# Mutating an antibody Fv against a Pseudomonas DUF2158 protein

The target was a DUF2158 domain-containing protein from Pseudomonas, of which the sequence shown may be a single domain. Its site combined a largely hydrophobic loop with neighboring strands bearing polar and aromatic side chains.

Target sequence: MRNILKGDVVRLKSGGPLMTVGNLKEQRAILGFAASTFVLCQWFENEHIMEKWFDAAVLQPAGRDAKEKIRL

Starting antibody Fv, of 224 residues: VH: EVQLQQSGAELVKPGASVKLSCTASGFTFTKFWFHWVKQRPEKGLEWIGRIDVKNGDTKYDPKFQDKATITADTSSNTAYLQLSSLTSEDTAVYYCAGVYSYKYEYWGQGTTLTVSS VL: DIQMTQSPASLSASVGETVTITCRASGNIDDYLAWYQQKQGKSPQLLVYNAFILADGVPSRFSGSGSGTQYSLKINSLQPEDFGSYYCQHYYDEPVTFGGGTKLEIK

Predicted complex (target, then binder):
Amino acid sequence: MRNILKGDVVRLKSGGPLMTVGNLKEQRAILGFAASTFVLCQWFENEHIMEKWFDAAVLQPAGRDAKEKIRL
Amino acid sequence: EVQLQQSGAELVKPGASVKLSCTASGFTFTKFWFHWVKQRPEKGLEWIGRIDVKNGDTKYDPKFQDKATITADTSSNTAYLQLSSLTSEDTAVYYCAGVYSYKYEYWGQGTTLTVSS
Amino acid sequence: DIQMTQSPASLSASVGETVTITCRASGNIDDYLAWYQQKQGKSPQLLVYNAFILADGVPSRFSGSGSGTQYSLKINSLQPEDFGSYYCQHYYDEPVTFGGGTKLEIK
Repeated sequence: MRNILKGDVVRLKSGGPLMTVGNLKEQRAILGFAASTFVLCQWFENEHIMEKWFDAAVLQPAGRDAKEKIRL
Repeated sequence: EVQLQQSGAELVKPGASVKLSCTASGFTFTKFWFHWVKQRPEKGLEWIGRIDVKNGDTKYDPKFQDKATITADTSSNTAYLQLSSLTSEDTAVYYCAGVYSYKYEYWGQGTTLTVSS
Repeated sequence: DIQMTQSPASLSASVGETVTITCRASGNIDDYLAWYQQKQGKSPQLLVYNAFILADGVPSRFSGSGSGTQYSLKINSLQPEDFGSYYCQHYYDEPVTFGGGTKLEIK
């Protein structure tokens, strides 16, 4: 299993822009919610910085980081 | 496609017991935790407790520990809330909610319980 | 056990305004905080979990913030469908408790 780290470059598994990982938050399983890793992703649209939390499960490695992690 | 159907309204006398039901369709029942929530008109939402259907484990708010019993029947895909020694304070709408993840949270339509002499 | 104190209890606002609802927990809940919306005669619906993550299908005019013991829900540019009741809820541990609720009414 591949671990996402702060500073990694990722994108949605469905495609879309490259995004930088700015932070992570883990949550334990509780009350029927599965344990989850939430990933704060950052990217630009035009001149504006965008920021959004995603579930790590919907992200994949991208760019140079993807190739390096696969080789490990 | 996923639905939680709760049993119909109940009118009962003080001192009796009642068993409310919440029947699930459109998903694998044993993957869900079921919660029960009480709502009185002037009191907002109160969590009663929950059951992990897979292993039958339950937890209750201490206020309901001696009032409520939560069970589940995997053969009928139904969660139950039994309330005992009913008083006028038990008059409320009762909701069930089924939770699998932050993406799969479903609520029943509510059951009105009226406890009246 | 952790108790939630929600304010205000009621709030009047016009379409297009921005409103903020707050919750204070009696102990640290570490962002294990949800916000629910309940429209008249309907069951509650999840708006926000983990204090700041919008549930699927929730418009971006909703946002959650806060940390530790103090949390807020902000609704920008109120729409007619936003009027109703709002509840915070911690799920840090059991028992789970809700805030007392906020009724958001049309001014």

Residues are numbered sequentially along each chain, not by an antibody convention. All structures and binding effects here are model predictions, and experiments might show something different.

At the start, the antibody surrounded the target's Ile30–Phe33 loop segment, while the light chain also reached target Lys25, Gln27, Arg28, Phe38 and Trp53. Each mutant was compared with the template, meaning the best design up to that point.

## Light-chain Y32E

Light-chain Tyr32, in CDR-L1, lay against target Gln27, Arg28 and Ile30 and hydrogen-bonded to the Arg28 backbone. Its replacement by glutamate was computed to be unfavorable, and the template was kept. The mutant could not be placed reliably on the target. Glutamate might in principle pair with arginine, but it probably could not replace the ring's broad contact surface.

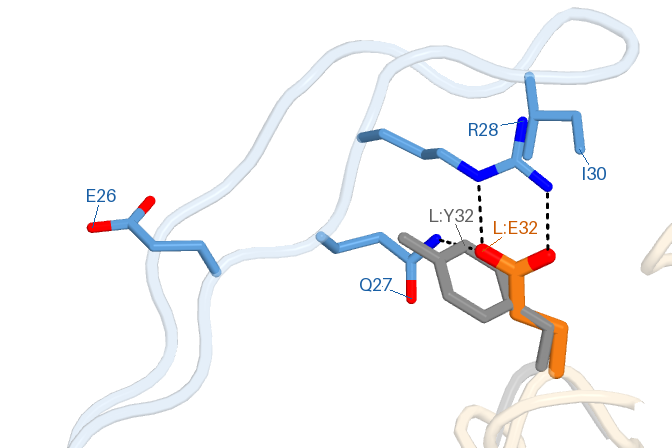
Light-chain Y32E near target Gln27, Arg28 and Ile30, with the old side chain gray, the new one orange and target residues blue. These views use one predicted model apiece and draw its polar contacts as dashes; only those that persist from model to model count as bonds in the text.

## Light-chain D31N and Y49N

Light-chain Asp31, in CDR-L1, formed a salt bridge with target Lys25, and light-chain framework residue Tyr49 rested on target Phe38. Changing both to asparagine was predicted to be deleterious, so neither mutation was retained. The binding geometry became uncertain. Loss of the negative charge, of the aromatic contact, or of both could have been responsible.

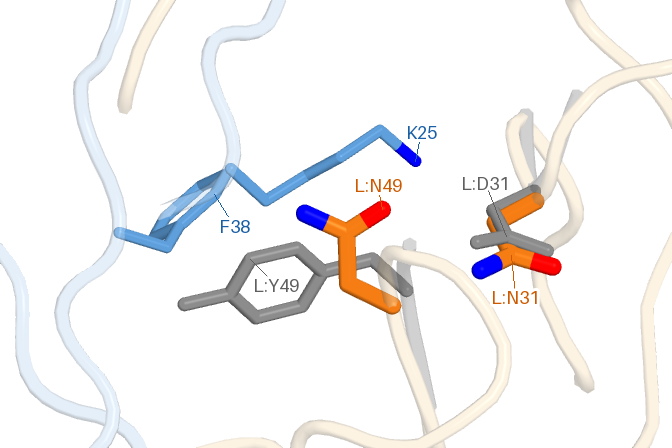
Light-chain D31N and Y49N with target Lys25 and Phe38, the mutant overlaid on the template's pose.

## Heavy-chain W33S and light-chain I53Y

Heavy-chain Trp33, in CDR-H1, covered target Leu31 and Gly32, while light-chain Ile53, in CDR-L2, touched target Phe38 and Trp53. The serine and tyrosine pair was computed to be unfavorable and was dropped. No dependable complex emerged. Serine may have left the hydrophobic loop uncovered, or tyrosine may have fitted poorly against the target's rings.

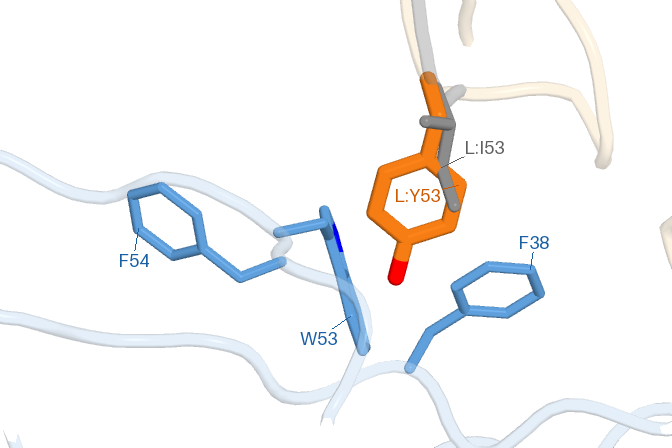
Light-chain I53Y beside target Phe38, Trp53 and Phe54, superimposed on the template's pose.

## Light-chain D31Y and Y92S

This mutant put tyrosine in place of light-chain Asp31, the partner of target Lys25. It also put serine at light-chain Tyr92 in CDR-L3, whose backbone hydrogen-bonded to target Arg28. The predicted effect was deleterious, and the template stood. With no trustworthy pose, the cause remained open. Both mutants lacking Asp31 had now lost ground, which suggested a useful salt bridge, although each carried a second mutation.

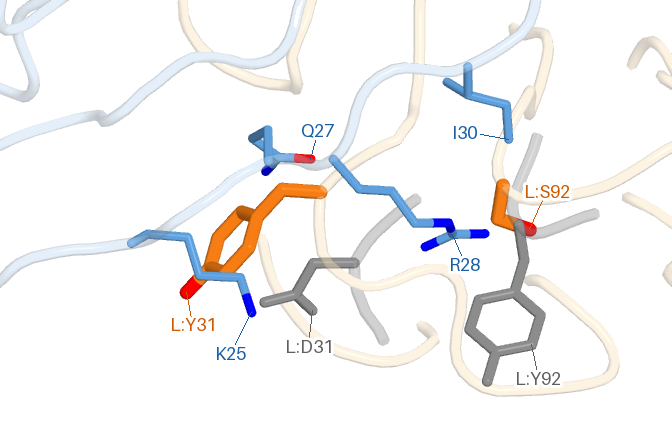
Light-chain D31Y and Y92S near target Lys25, Gln27, Arg28 and Ile30.

## Heavy-chain E105L and light-chain Y32W

Heavy-chain Glu105, in CDR-H3, only grazed target Phe33, whereas light-chain Tyr32 had its broad contact with target Gln27, Arg28 and Ile30. Leucine and tryptophan at these positions were computed to be unfavorable and were not kept. The mutant's placement was unresolved. Like glutamate, tryptophan lacks tyrosine's particular shape and hydroxyl, so aromatic character alone may not have sufficed, though E105L could also have been at fault.

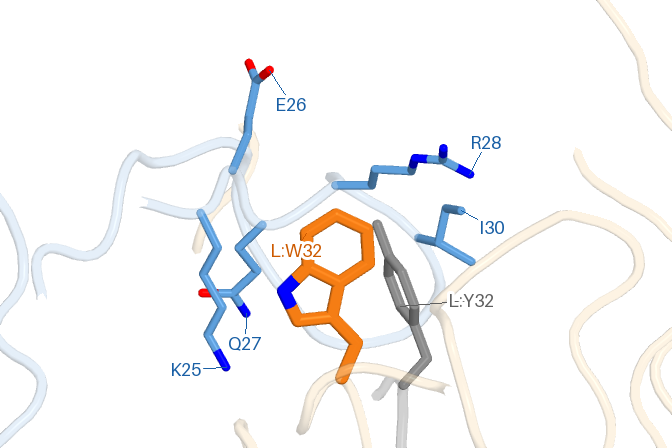
Light-chain Y32W among target Lys25, Glu26, Gln27, Arg28 and Ile30.

## Light-chain I53M and Y92F

Light-chain Ile53, against target Phe38 and Trp53, became methionine, and light-chain Tyr92, bonded through its backbone to target Arg28, became phenylalanine. Together they were predicted to be beneficial, and this mutant became the template.

Met53 kept the earlier contacts and also reached target Phe54, plausibly because a flexible, unbranched chain can settle among rings more easily than isoleucine or tyrosine. Phe92 preserved the backbone bond, which needs no side-chain hydroxyl. Elsewhere in the light chain, Tyr32 gained a hydrogen bond to target Arg28, Phe52 gained contact with target Phe38, and Tyr91 lost contact with target Leu31. Neither mutation could be credited alone.

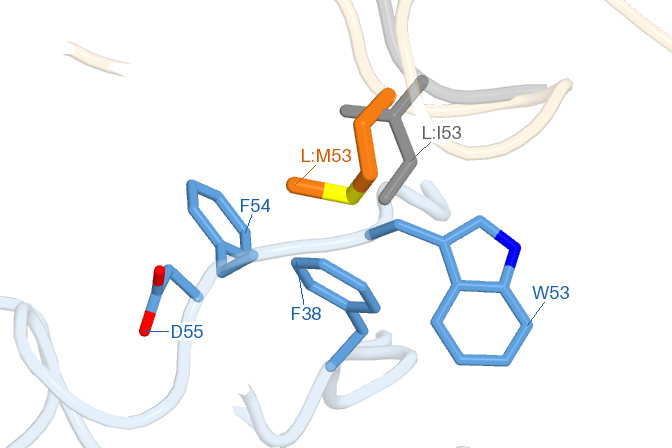
Light-chain I53M with target Phe38, Trp53, Phe54 and Asp55.

## Heavy-chain Y102V

In the new template, heavy-chain Tyr102 of CDR-H3 leaned on target Phe33. Valine here was computed to be strongly unfavorable and was rejected. The prediction no longer settled on a clear binding mode. A short, branched side chain probably could not supply the reach and flat surface of tyrosine.

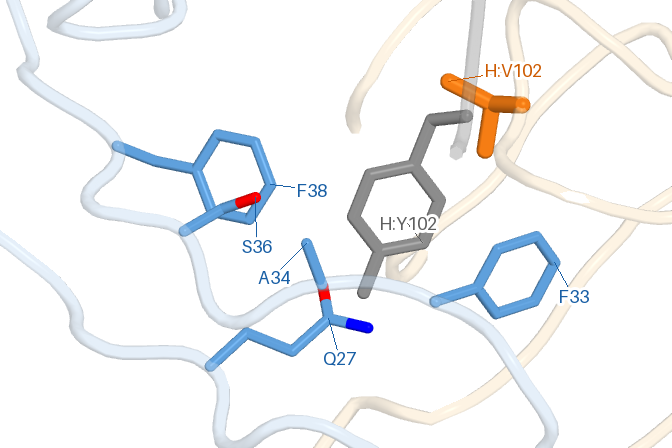
Heavy-chain Y102V near target Gln27, Phe33, Ala34, Ser36 and Phe38.

## Heavy-chain S101N and light-chain F52A

Heavy-chain Ser101, in CDR-H3, made only glancing contact with target Gly32 and Phe33. Light-chain Phe52, in CDR-L2, lay against target Lys25, Phe38 and Trp53. Mutating them to asparagine and alanine was predicted to be highly deleterious, leaving the template unchanged. No reliable pose was obtained. Removing the well-engaged ring seemed the likelier cause, but crowding by asparagine could not be excluded.

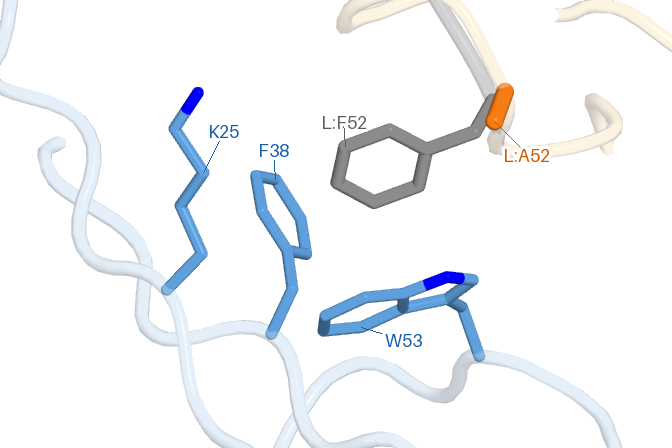
Light-chain F52A with target Lys25, Phe38 and Trp53, overlaid on the template's pose.

## Heavy-chain V99G

Heavy-chain Val99, in CDR-H3, made a nonpolar contact with target Phe33. Glycine was computed to be very unfavorable, and valine stayed. The mutant's position on the target was uncertain. Removing the side chain probably left a gap beside the phenyl ring and may also have loosened CDR-H3.

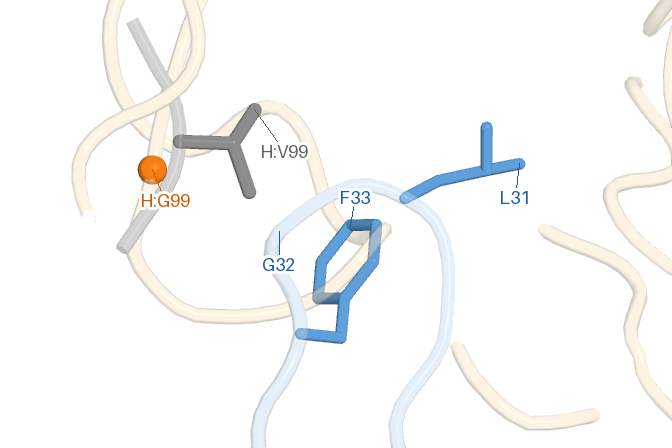
Heavy-chain V99G beside target Leu31, Gly32 and Phe33, superimposed on the template's pose.

## Heavy-chain V99G and K103I

Here the removal of the heavy-chain Val99 side chain from beside target Phe33 was combined with isoleucine at heavy-chain Lys103, a CDR-H3 residue with no persistent target contact. The predicted result was strongly deleterious, and the pair was discarded. Again there was no dependable pose. Because V99G alone had been very costly, this showed little about isoleucine except that it provided no rescue.

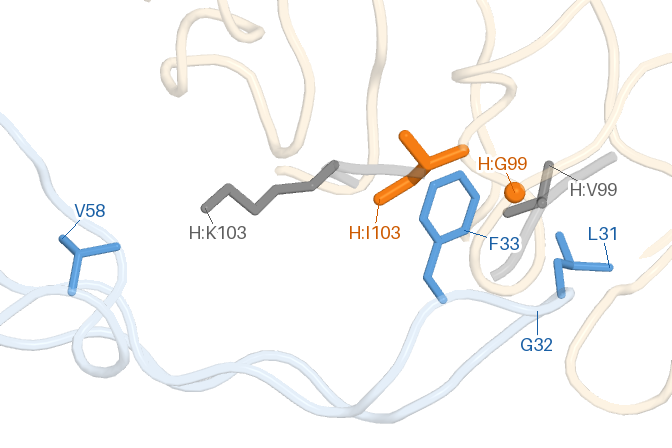
Heavy-chain V99G and K103I near target Leu31, Gly32, Phe33 and Val58, overlaid on the template's pose.

## Light-chain Y32E and F52R

Light-chain Tyr32 touched target Gln27, Arg28 and Ile30, with hydrogen bonds to Arg28, and light-chain Phe52 spanned target Lys25, Phe38 and Trp53. Exchanging these rings for glutamate and arginine was computed to be markedly unfavorable, so the template was retained. The complex could not be modelled with confidence. Y32E had already been unfavorable by itself in the starting design, and arginine may have added repulsion from target Lys25.

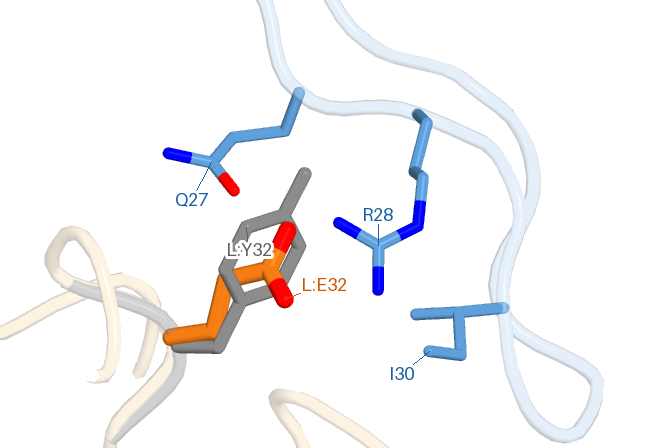
Light-chain Y32E with target Gln27, Arg28 and Ile30, superimposed on the template's pose.

## Light-chain Y91R

Light-chain Tyr91, in CDR-L3, touched target Ile30. Arginine was predicted to be beneficial, and the mutant became the new template. Arg91 contacted target Leu31 and Phe33 instead, without forming a salt bridge. Its long aliphatic stem may have followed the hydrophobic loop more closely, and its guanidinium group can interact favorably with an aromatic ring. As the only mutation, it accounted for the predicted gain.

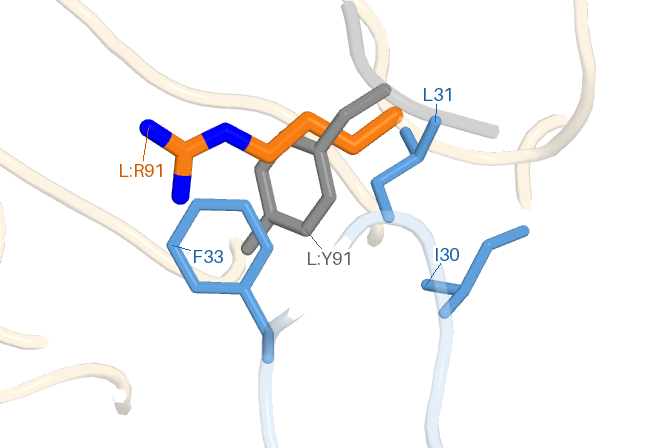
Light-chain Y91R beside target Ile30, Leu31 and Phe33.

## Heavy-chain K103N and light-chain N50H

Heavy-chain Lys103 still had no lasting target contact, while light-chain Asn50, in CDR-L2, touched target Gln27 and Phe38. Asparagine and histidine, respectively, were computed to be favorable, and both entered the template.

Asn103 hydrogen-bonded to target Gln27 and Ser36 and touched Phe33. His50 kept its predecessor's contacts and added a hydrogen bond to Gln27. Compact side chains able to donate and accept hydrogen bonds seemed to suit this uncharged polar patch, though their separate contributions were unknown. The gain came despite light-chain losses: the Asp30 salt bridge and Asp31 packing with target Lys25, and a Tyr32 hydrogen bond to target Gln27.

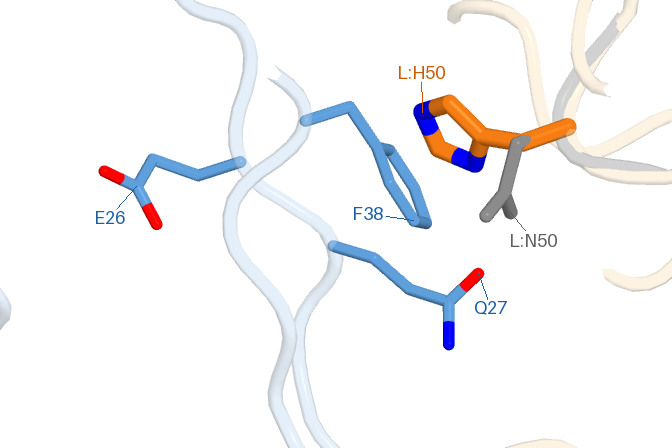
Light-chain N50H with target Glu26, Gln27 and Phe38.

## Heavy-chain H35I

Heavy-chain His35, in CDR-H1, touched target Leu31 and hydrogen-bonded to its backbone. Isoleucine was predicted to be severely deleterious and was not adopted. Ile35 made no consistent target contact. Although leucine might seem to invite a hydrophobic partner, its backbone is polar, and isoleucine's side chain could not supply the hydrogen bond that probably helped position the loop.

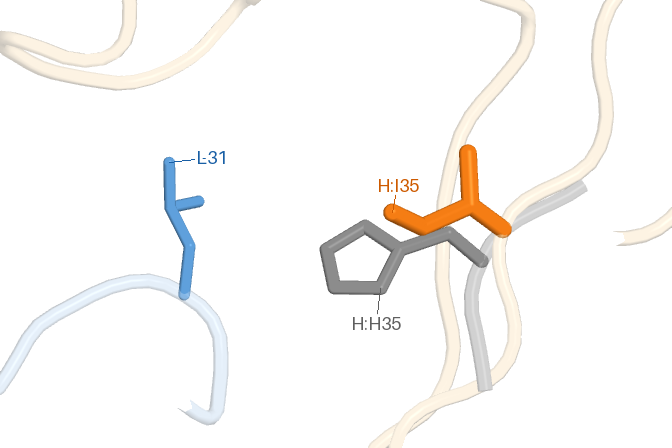
Heavy-chain H35I next to target Leu31.

## Heavy-chain Y102Q and light-chain F52D

By now heavy-chain Tyr102 touched target Ala57 and shared a backbone-to-backbone hydrogen bond with target Ala34. Light-chain Phe52 still lay against target Lys25, Phe38 and Trp53. Glutamine and aspartate in their places were computed to be strongly unfavorable, and the template was kept.

Gln102 instead hydrogen-bonded to target Gln27 and touched Phe33. In the light chain, Asp52 and Asp56 formed salt bridges with target Lys25 and Lys52, respectively, and Met53 gained target Lys25 but lost Phe54. Heavy-chain Asn103 lost its bonds to target Gln27 and Ser36. The new charge pairs apparently could not compensate for the missing rings and disrupted hydrogen bonds.

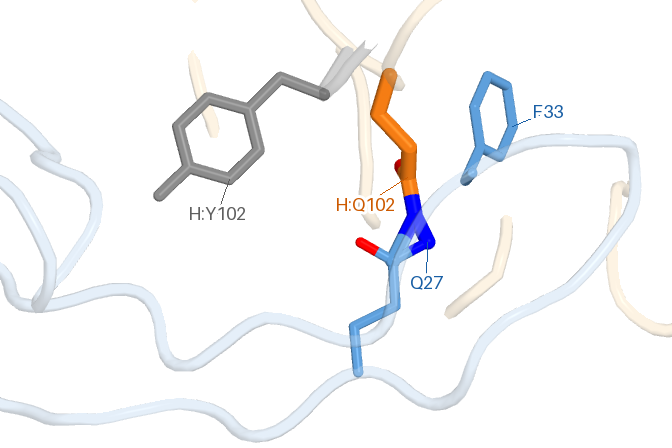
Heavy-chain Y102Q near target Gln27 and Phe33, with the template overlaid on the mutant's pose.

## The resulting design

The best design carried heavy-chain K103N and light-chain N50H, I53M, Y91R and Y92F. It was predicted to be far more favorable than the start, with moderate confidence in its interface.

Final sequence: VH: EVQLQQSGAELVKPGASVKLSCTASGFTFTKFWFHWVKQRPEKGLEWIGRIDVKNGDTKYDPKFQDKATITADTSSNTAYLQLSSLTSEDTAVYYCAGVYSYNYEYWGQGTTLTVSS VL: DIQMTQSPASLSASVGETVTITCRASGNIDDYLAWYQQKQGKSPQLLVYHAFMLADGVPSRFSGSGSGTQYSLKINSLQPEDFGSYYCQHRFDEPVTFGGGTKLEIK

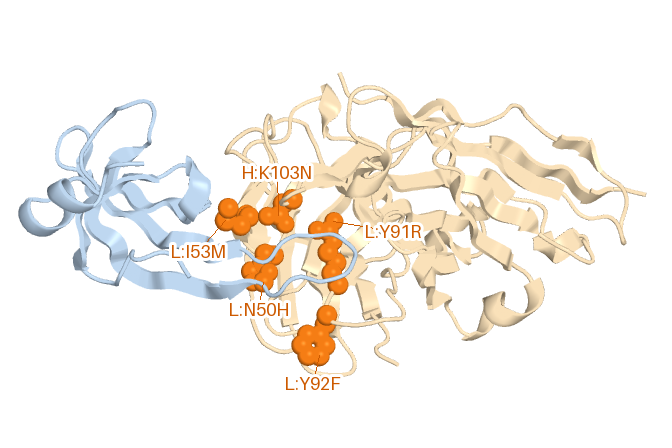
The whole final complex, with the target pale blue, the antibody pale orange and side chains that differ from the start as orange spheres.

## What this target wants from a binder

Around the target's Leu31–Phe33 loop segment, the predictions favored close nonpolar contact together with a hydrogen bond to the backbone. Single mutations supported heavy-chain His35, Val99 and Tyr102 and light-chain Arg91. Heavy-chain Trp33 and light-chain Glu94 and Val96 also lined this loop, but their individual importance was not established.

Along target Gln27, Arg28 and Ile30, the predictions favored tyrosine at light-chain position 32. Evidence from paired mutations also pointed to compact hydrogen-bonding residues near target Gln27 (heavy-chain Asn103 and light-chain His50), and to aromatic or flexible nonpolar residues against target Phe38 and Trp53 (light-chain Tyr49, Phe52 and Met53). It likewise supported light-chain Asp31 opposite target Lys25, and light-chain Phe92 with its backbone bond to target Arg28.

The predictions disfavored shrinking the side chains that cradled the loop, making heavy-chain position 35 purely hydrophobic, and trading the rings at light-chain positions 32 and 52 for charges, even where a salt bridge could form.